Researcher: The target is a spore coat protein from unclassified Tissierella.
Target sequence: MSDRKTLAPHETIQLRELMSNSILGYKNINASLPMVENPELKSFLTNALNSKKASIEEMHNFVNNIDME
Starting antibody Fv, heavy then light, each chain numbered sequentially: VH: QVQLVQSGAEVKETGESLNISCKVSGNSFTNYYISWVRQMPGNGLEWMGRINPSDSLINYRPSFQGHVTISADKSTSTAYLQWRSLKASDTAMYYCAREGELPITELFSVEVIDIWGQGTMVTVSS VL: EIVMTQSPLTLPVTPGAPASISCRSSQSLRLSKSLNLLDWYLQKPGQSPQLLIYLYSHRFSGVPDRFSGSGSGTDFTLKISRVEAEDVGVYYCMQDYYLYDFGQGTRLEIK

This is the structural model for those sequences.
Amino acid sequence: MSDRKTLAPHETIQLRELMSNSILGYKNINASLPMVENPELKSFLTNALNSKKASIEEMHNFVNNIDME
Amino acid sequence: QVQLVQSGAEVKETGESLNISCKVSGNSFTNYYISWVRQMPGNGLEWMGRINPSDSLINYRPSFQGHVTISADKSTSTAYLQWRSLKASDTAMYYCAREGELPITELFSVEVIDIWGQGTMVTVSS
Amino acid sequence: EIVMTQSPLTLPVTPGAPASISCRSSQSLRLSKSLNLLDWYLQKPGQSPQLLIYLYSHRFSGVPDRFSGSGSGTDFTLKISRVEAEDVGVYYCMQDYYLYDFGQGTRLEIK
């Protein structure tokens, strides 16, 4: 198995879309959170934000370890 | 090339209504948030609110909520900032600005306020 | 709302000298290790603001490499390695983590 981590062209496009959508999603939920009055929904969205942040960090770390070919 | 072209300067009196515009031209059909930013004479920049023209979702800075109305017309690619009743303290330069998608790496991009209109000076006398 | 505090508020600089502008946020702007949602703008006299740096360290297209951004979390710095006459204006940091908040601005002046 190659020591290099590479992506196929379609995987590159899919990852770009996933990562960009995740950042936008985080920012949009964060912006909307103060308008949420239901405490159960607010708690759910807060937990979703934390999960999204962790996912963004994992994807960012993954990308930083790939060779682009 | 994306350009934001704002309506011309306005001289108004306290109590009058006003609607200023920001027309987005250039690149196709990508939905961008459009923000409005106030700069009072001699002061810094103050973000007022934004609109997503595709679904008309609006976020206001709380201090501007109820005092101005932000709207957009998707068919003309134009955003609006409106007052029902102007105050002398509304005298300021008003900018519109859009969020563009800018690269971080070959794989990532982020939405950033990247392009600004030329500004609309609004002068309100009492 | 995130309070953005810049220092200094006025920065007189001899032409050719380096300049450094500090921006501090009341909350962390860190999304991940190298993703901090902090942008820098320059407003030259009589002009609209223009983007200089996005995501704390990425230069916008056309911005000279004498401009650089650094920092993390709540503390950020804009540096100009050699100030030129065309760099005069007001520099603003802006957080992009929770909607938008600008710092109060730093006026760069040639002395």
All structures and binding outcomes here are computed, not measured.

Researcher: The first variant has four mutations: in heavy CDR3, lysine in place of Glu99 and tyrosine in place of Ser109; in light CDR1, glycine in place of Ser34 and valine in place of Leu35. Is binding gained or reduced?

Modeller: Reduced, by prediction. In the parent, heavy Ser109 hydrogen-bonds to target Ser20 through both backbone and side chain. Light Ser34 hydrogen-bonds to target His60, which light Leu35 also touches; heavy Glu99 has no steady contact. The new side chains have no reliable modelled placement, so the cause stays open, though glycine certainly cannot replace the serine's side-chain bond. The parent stays as it is.

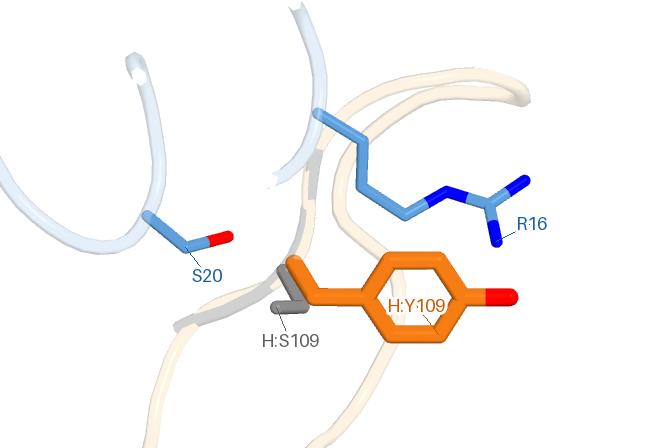
Tyrosine in place of heavy Ser109, with the old side chain gray, the new one orange, and target Arg16 and Ser20 blue. Each close-up shows one of several predicted models, with close polar atoms joined by dashes; some don't hold up in repeat predictions, and the text doesn't count them.

Researcher: Next, three mutations in light CDR3: tyrosine in place of Asp96, glutamate in place of Tyr98 and phenylalanine in place of Leu99. Does this variant retain less affinity for the target than the parent?

Modeller: Yes, it is predicted to retain less. Light Asp96 forms a salt bridge with target Lys27, and tyrosine has no negative charge to keep it, which probably contributes. Light Tyr98 lies against target Asn30, Ala31 and Pro34, and light Leu99 against Ala31. The replacements can't be placed with confidence, so their shares are unknown. The parent is unchanged.

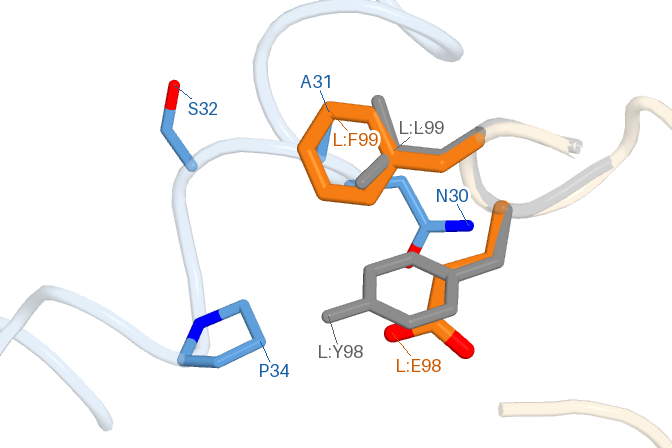
Glutamate in place of light Tyr98 and phenylalanine in place of light Leu99, laid onto the parent's pose near target Asn30, Ala31, Ser32 and Pro34.

Researcher: In light CDR1, take tyrosine in place of Arg30 and glycine in place of Ser32. Do they make the association less stable?

Modeller: Yes, less stable, according to the model. Light Arg30 pairs its positive charge with target Glu57 and makes a backbone hydrogen bond to target Lys53. Light Ser32 touches Glu57 and hydrogen-bonds to His60. The variant's own contacts are unclear, but neither new side chain can supply arginine's charge, a likely part of the loss. The parent stands.

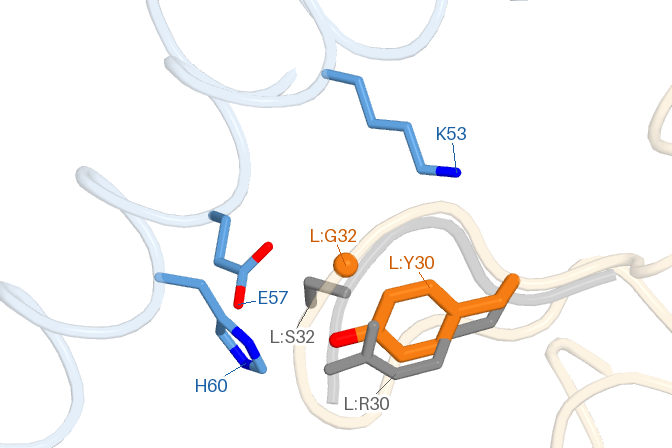
Tyrosine in place of light Arg30 and glycine in place of light Ser32, with target Lys53, Glu57 and His60.

Researcher: Staying in light CDR1, the next variant has serine in place of Leu31 and glycine in place of Ser34. Is binding worse or better?

Modeller: Worse, the predictions say. Light Leu31 fills a greasy site formed by target Ile23, Tyr26 and Ile56, while light Ser34 bonds to His60. Serine is smaller and more polar than leucine, so it probably suits that site poorly. With no dependable pose for the variant, the two effects can't be separated. The parent is kept.

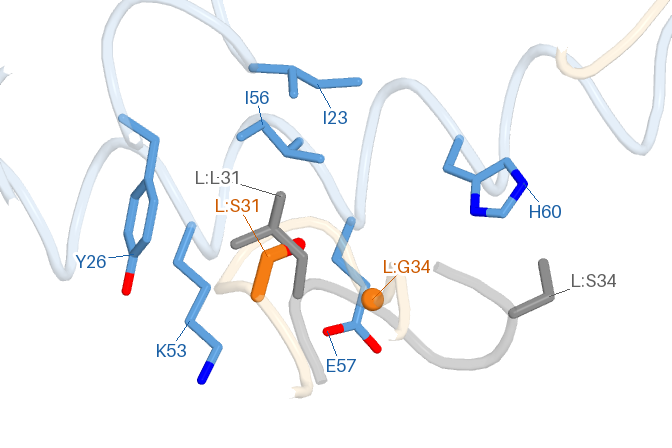
Serine in place of light Leu31 and glycine in place of light Ser34, laid onto the parent's pose near target Ile23, Tyr26, Lys53, Ile56, Glu57 and His60.

Researcher: Now asparagine in place of light Ser32, in CDR1, and glutamine in place of light Tyr98, in CDR3. Could they weaken the interaction with the target?

Modeller: Unlikely; predicted binding stays about the same. Asn32 keeps the serine's contact with target Glu57 and its hydrogen bond to His60. Gln98 gives up Ala31 but gains hydrogen bonds to Asn30's side chain and backbone. Polar bonds may be compensating for lost aromatic contact. With no gain, neither mutation is carried forward.

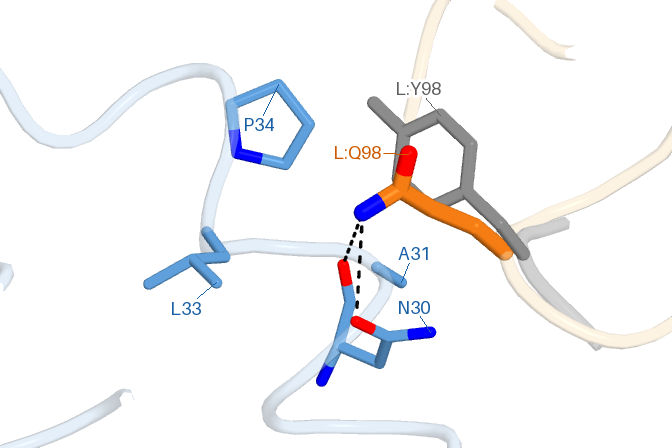
Glutamine in place of light Tyr98, with target Asn30, Ala31, Leu33 and Pro34.

Researcher: Consider isoleucine in place of heavy Leu107, in CDR3, with lysine in place of light Arg30 and leucine in place of light Tyr97. Is binding gained or reduced?

Modeller: Gained, by prediction, and all three mutations enter the parent. Heavy Ile107 still lies against target Val63 and Met68, trades Thr12 for Leu15 and Arg16, and adds a backbone hydrogen bond to Arg16. Light Lys30 loses the salt bridge to Glu57 and only grazes Lys53. Light Leu97 loses a hydrogen bond to Tyr26 but keeps its packing there and its backbone bond to Asn30. The better-anchored Ile107 may help outweigh those losses, but nothing isolates it.

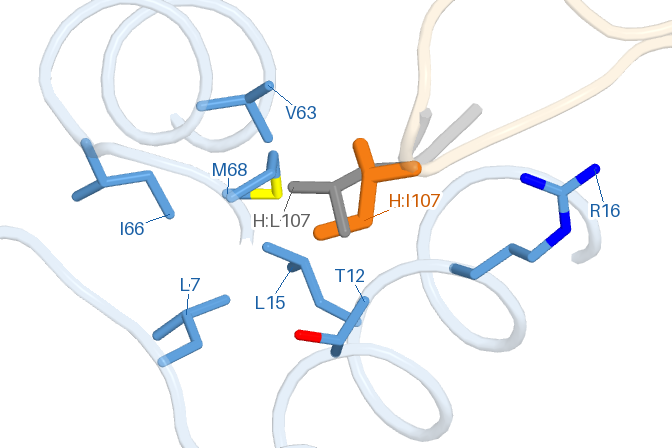
Isoleucine in place of heavy Leu107, with target Leu7, Thr12, Leu15, Arg16, Val63, Ile66 and Met68.

Researcher: From that parent, arginine in place of heavy Ser109 and serine in place of light Leu97, both in CDR3 loops. Does the variant retain less affinity for the target?

Modeller: No, it is predicted to hold more, and both mutations are carried forward. Light Ser97 leaves Tyr26 but keeps its backbone bond to target Asn30 and adds a side-chain one, a plausible benefit of a small polar residue beside a polar one. Heavy Arg109 is puzzling: it loses both bonds to Ser20 and sits near Arg16, a like charge. Its contacts don't explain the gain.

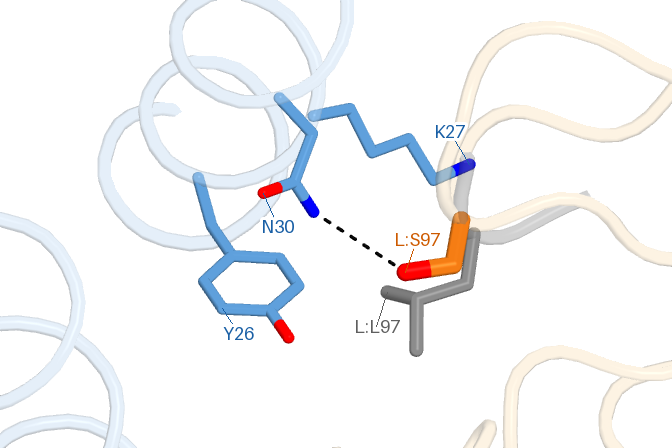
Serine in place of light Leu97, with target Tyr26, Lys27 and Asn30.

Researcher: Next, leucine in place of heavy Ile107, and aspartate in place of light Lys33 in CDR1. Do these make the association less stable?

Modeller: Yes, less stable in the predictions. Heavy Leu107 touches the same target residues as isoleucine, including Leu15, Val63 and Met68, but loses the backbone bond to Arg16. Light Lys33 makes a backbone bond to target Glu57 and packs against it; Asp33 keeps only a marginal contact. Putting an acid beside that glutamate probably hurts, though the change at 107 may share the blame. The parent remains.

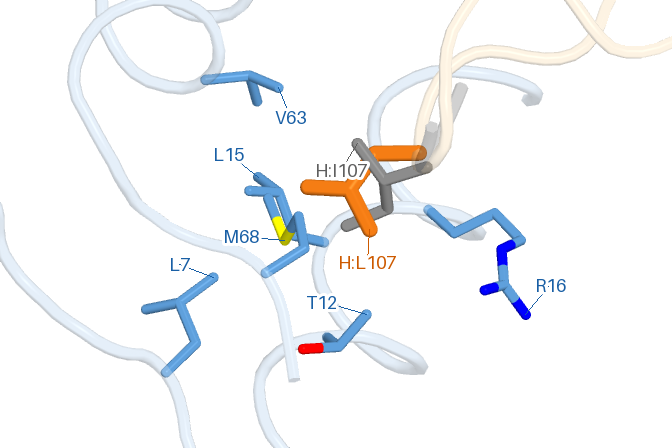
Leucine in place of heavy Ile107, with target Leu7, Thr12, Leu15, Arg16, Val63 and Met68.

Researcher: What about valine in place of heavy Ile107, lysine in place of heavy Arg109 and threonine in place of light Ser32? Is binding worse or better?

Modeller: Worse, as modelled. Heavy Val107 keeps its backbone bond to target Arg16 but loses Leu15, Val63 and Met68, perhaps because valine is smaller. Heavy Lys109 moves off Arg16 to a faint contact with Ile23. Light Thr32 holds Glu57 and adds Ile56, so it shows no obvious fault. The parent keeps its residues at all three positions.

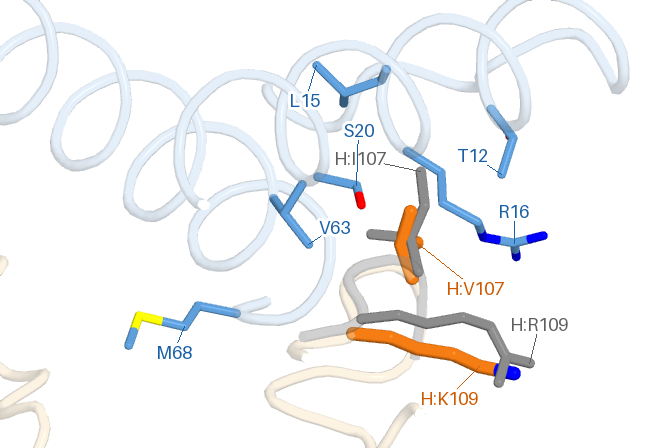
Valine in place of heavy Ile107 and lysine in place of heavy Arg109, with target Thr12, Leu15, Arg16, Ser20, Val63 and Met68.

Researcher: Take asparagine in place of heavy Thr105 and serine in place of light Tyr98, again in the CDR3 loops. Could they weaken the interaction?

Modeller: Unlikely; they are expected to strengthen it, and both join the parent. Light Ser98 still touches target Asn30 and adds a side-chain hydrogen bond to its backbone, which may favor the small polar residue over tyrosine. Heavy position 105 only skims His60 and Val63 before and after, so its contribution is unclear.

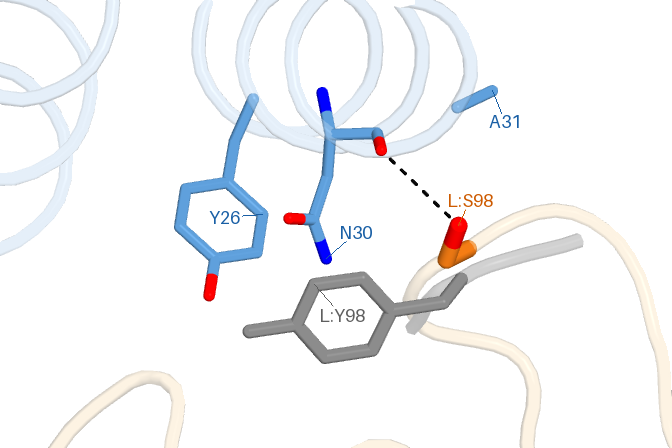
Serine in place of light Tyr98, with target Tyr26, Asn30 and Ala31.

Researcher: Now phenylalanine twice: in place of heavy Tyr33, in CDR1, and in place of light Ser97, in CDR3. Is binding gained or reduced?

Modeller: Reduced, and by a large margin in the predictions. Light Phe97 gains contact with target Tyr26 and keeps the backbone bond to Asn30, but has no polar group to replace serine's side-chain bond. Neighboring light Ser98 also loses its contacts with Asn30. That lost polar network is a likely factor. Heavy Tyr33 had only a slight contact with Asn28, which disappears. The parent is unchanged.

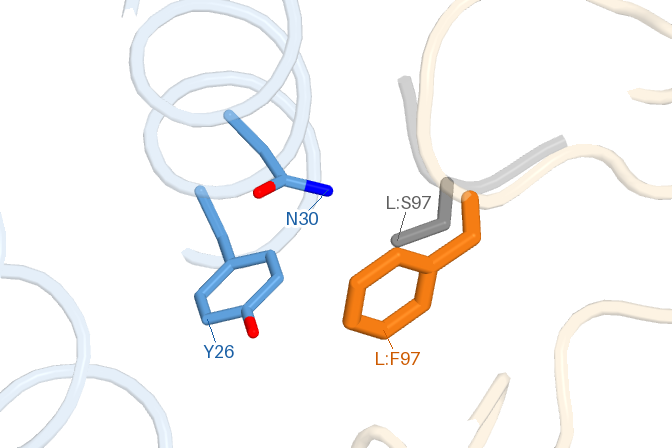
Phenylalanine in place of light Ser97, with target Tyr26 and Asn30.

Researcher: In heavy CDR3, asparagine in place of Glu106 and aspartate in place of Glu111. Does this variant retain less affinity than the parent?

Modeller: No, it is predicted to retain about the same. Heavy position 106 makes only a weak contact with target Arg16 either way. Asp111 loses the backbone bond to Lys27, while light Leu35 regains contact with His60. Those shifts may offset each other. The parent keeps both glutamates.

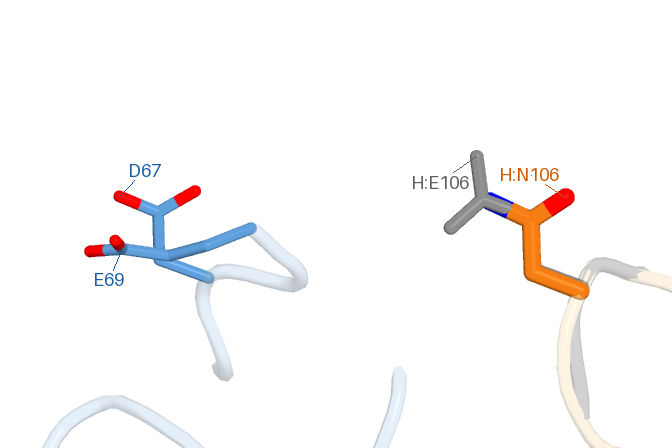
Asparagine in place of heavy Glu106, with target Asp67 and Glu69.

Researcher: Three light-chain mutations follow: valine in place of Leu31, lysine in place of Ser97 and tyrosine in place of Ser98. Do they make the association less stable?

Modeller: Yes, much less stable, by prediction. They replace the leucine set among target Ile23, Tyr26 and Ile56 and both serines bonded to Asn30. The variant has no trustworthy pose, so the damage can't be assigned; bulkier residues at 97 and 98 may disturb the compact polar contact. None is adopted.

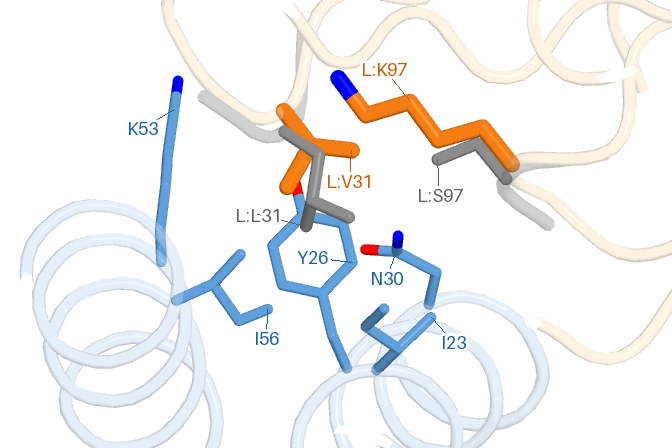
Valine in place of light Leu31 and lysine in place of light Ser97, with target Ile23, Tyr26, Asn30, Lys53 and Ile56.

Researcher: Then a four-mutation variant: in heavy CDR3, proline in place of Glu106, leucine in place of Ile107 and leucine in place of Phe108; in light CDR3, tyrosine in place of Ser97. Is binding worse or better?

Modeller: Far worse, the model predicts. Heavy Phe108 spans target Leu15, Arg16, Met19, Met59, His60 and Val63; Leu108 reaches only Met19 and Ile23. Losing that broad aromatic contact is a probable cause, but not an isolated one. Heavy Leu107 also loses the backbone bond to Arg16, though Pro106 gains one, and light Tyr97 swaps serine's side-chain bond to Asn30 for one to Tyr26. The parent stays.

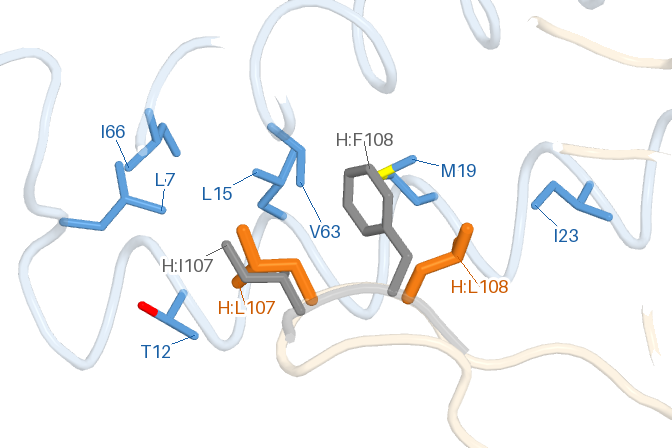
Leucine in place of heavy Ile107 and leucine in place of heavy Phe108, with target Leu7, Thr12, Leu15, Met19, Ile23, Val63 and Ile66.

Researcher: Next, glutamate in place of heavy Arg50, in CDR2, and asparagine in place of light Leu31. Could they weaken the interaction?

Modeller: Yes, the predictions have them weakening it greatly. Polar asparagine is probably a poor match for the greasy site around target Ile23 and Ile56. Heavy Arg50 barely meets Asn28, so its contacts say little about the effect of reversing its charge. The variant's pose is uncertain, and the parent is retained.

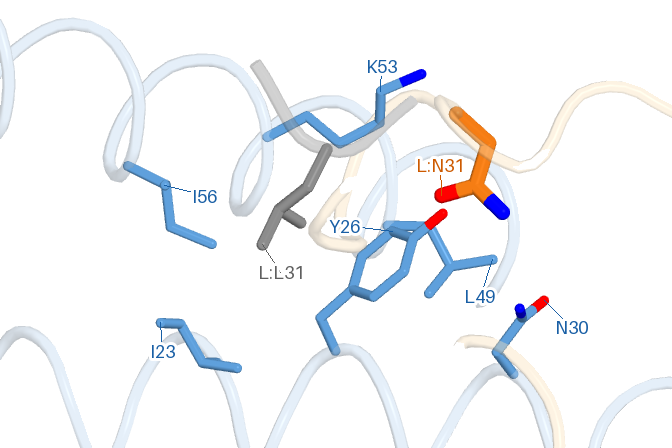
Asparagine in place of light Leu31, laid onto the parent's pose near target Ile23, Tyr26, Asn30, Leu49, Lys53 and Ile56.

Researcher: Now lysine in place of heavy Arg50, phenylalanine in place of heavy Glu106, isoleucine in place of heavy Val110 and methionine in place of light Leu35. Is binding gained or reduced?

Modeller: Gained, by prediction, and all four mutations are carried forward. Heavy Phe106 now packs against target Val63 and Met68, heavy Ile110 settles on Ile23, and light Met35 contacts His60. More nonpolar contact is the likely reason, shared among them. Heavy Lys50 has no steady contact, and heavy Glu111 loses its backbone bond to Lys27.

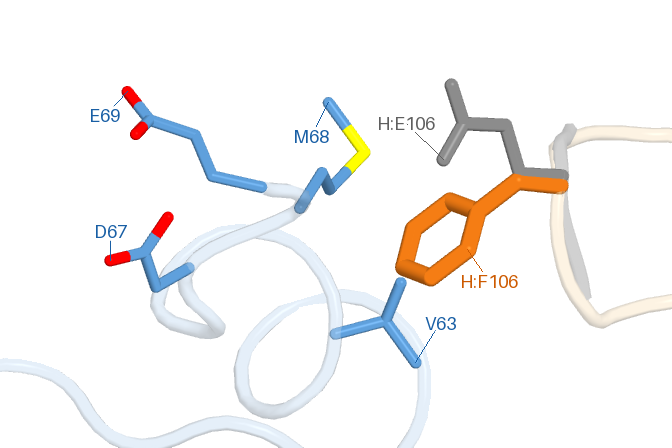
Phenylalanine in place of heavy Glu106, with target Val63, Asp67, Met68 and Glu69.

Researcher: Which design is best overall?

Modeller: This latest parent, predicted to bind far better than the starting antibody.
Best design, heavy then light: VH: QVQLVQSGAEVKETGESLNISCKVSGNSFTNYYISWVRQMPGNGLEWMGKINPSDSLINYRPSFQGHVTISADKSTSTAYLQWRSLKASDTAMYYCAREGELPINFIFRIEVIDIWGQGTMVTVSS VL: EIVMTQSPLTLPVTPGAPASISCRSSQSLKLSKSMNLLDWYLQKPGQSPQLLIYLYSHRFSGVPDRFSGSGSGTDFTLKISRVEAEDVGVYYCMQDSSLYDFGQGTRLEIK

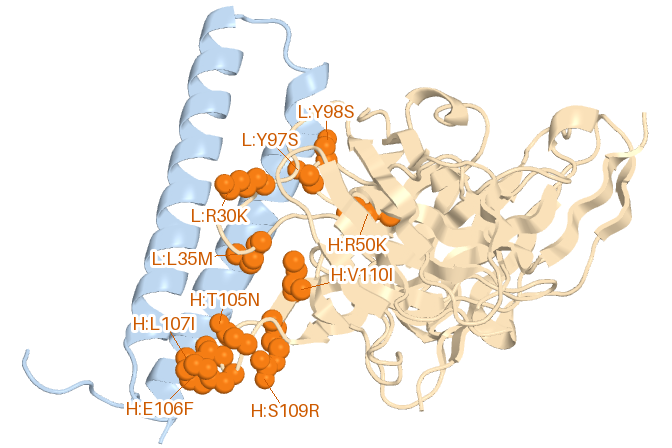
The whole complex, with the target pale blue, the binder pale orange, and side chains that differ from the start shown as orange spheres.

Researcher: What does this target want from a binder?

Modeller: The predictions favor a greasy heavy CDR3 against target Leu15, Met19, Val63 and Met68. Phenylalanine suits 106 and 108, and isoleucine suits 107 and 110. At 107, every variant that replaces isoleucine with leucine or valine fares worse, but always alongside other mutations.

In light CDR1, keep leucine at 31: serine, valine and asparagine all appear in losing variants. Methionine at 35 is favored, again as part of a group. Lysine at 33 suits the neighborhood of target Glu57, where an acid is best avoided. Serine at 32 is sound, and asparagine there looks tolerable.

In light CDR3, small polar serines at 97 and 98 suit target Asn30. Phenylalanine, lysine and tyrosine at 97 all come with large predicted losses once serine is there. Aspartate at 96 is worth keeping for its salt bridge to target Lys27.

Heavy Arg109 belongs to the best design, but its closeness to target Arg16 leaves its benefit unexplained. Because every variant combines mutations, these are preferences to test singly, not settled rules.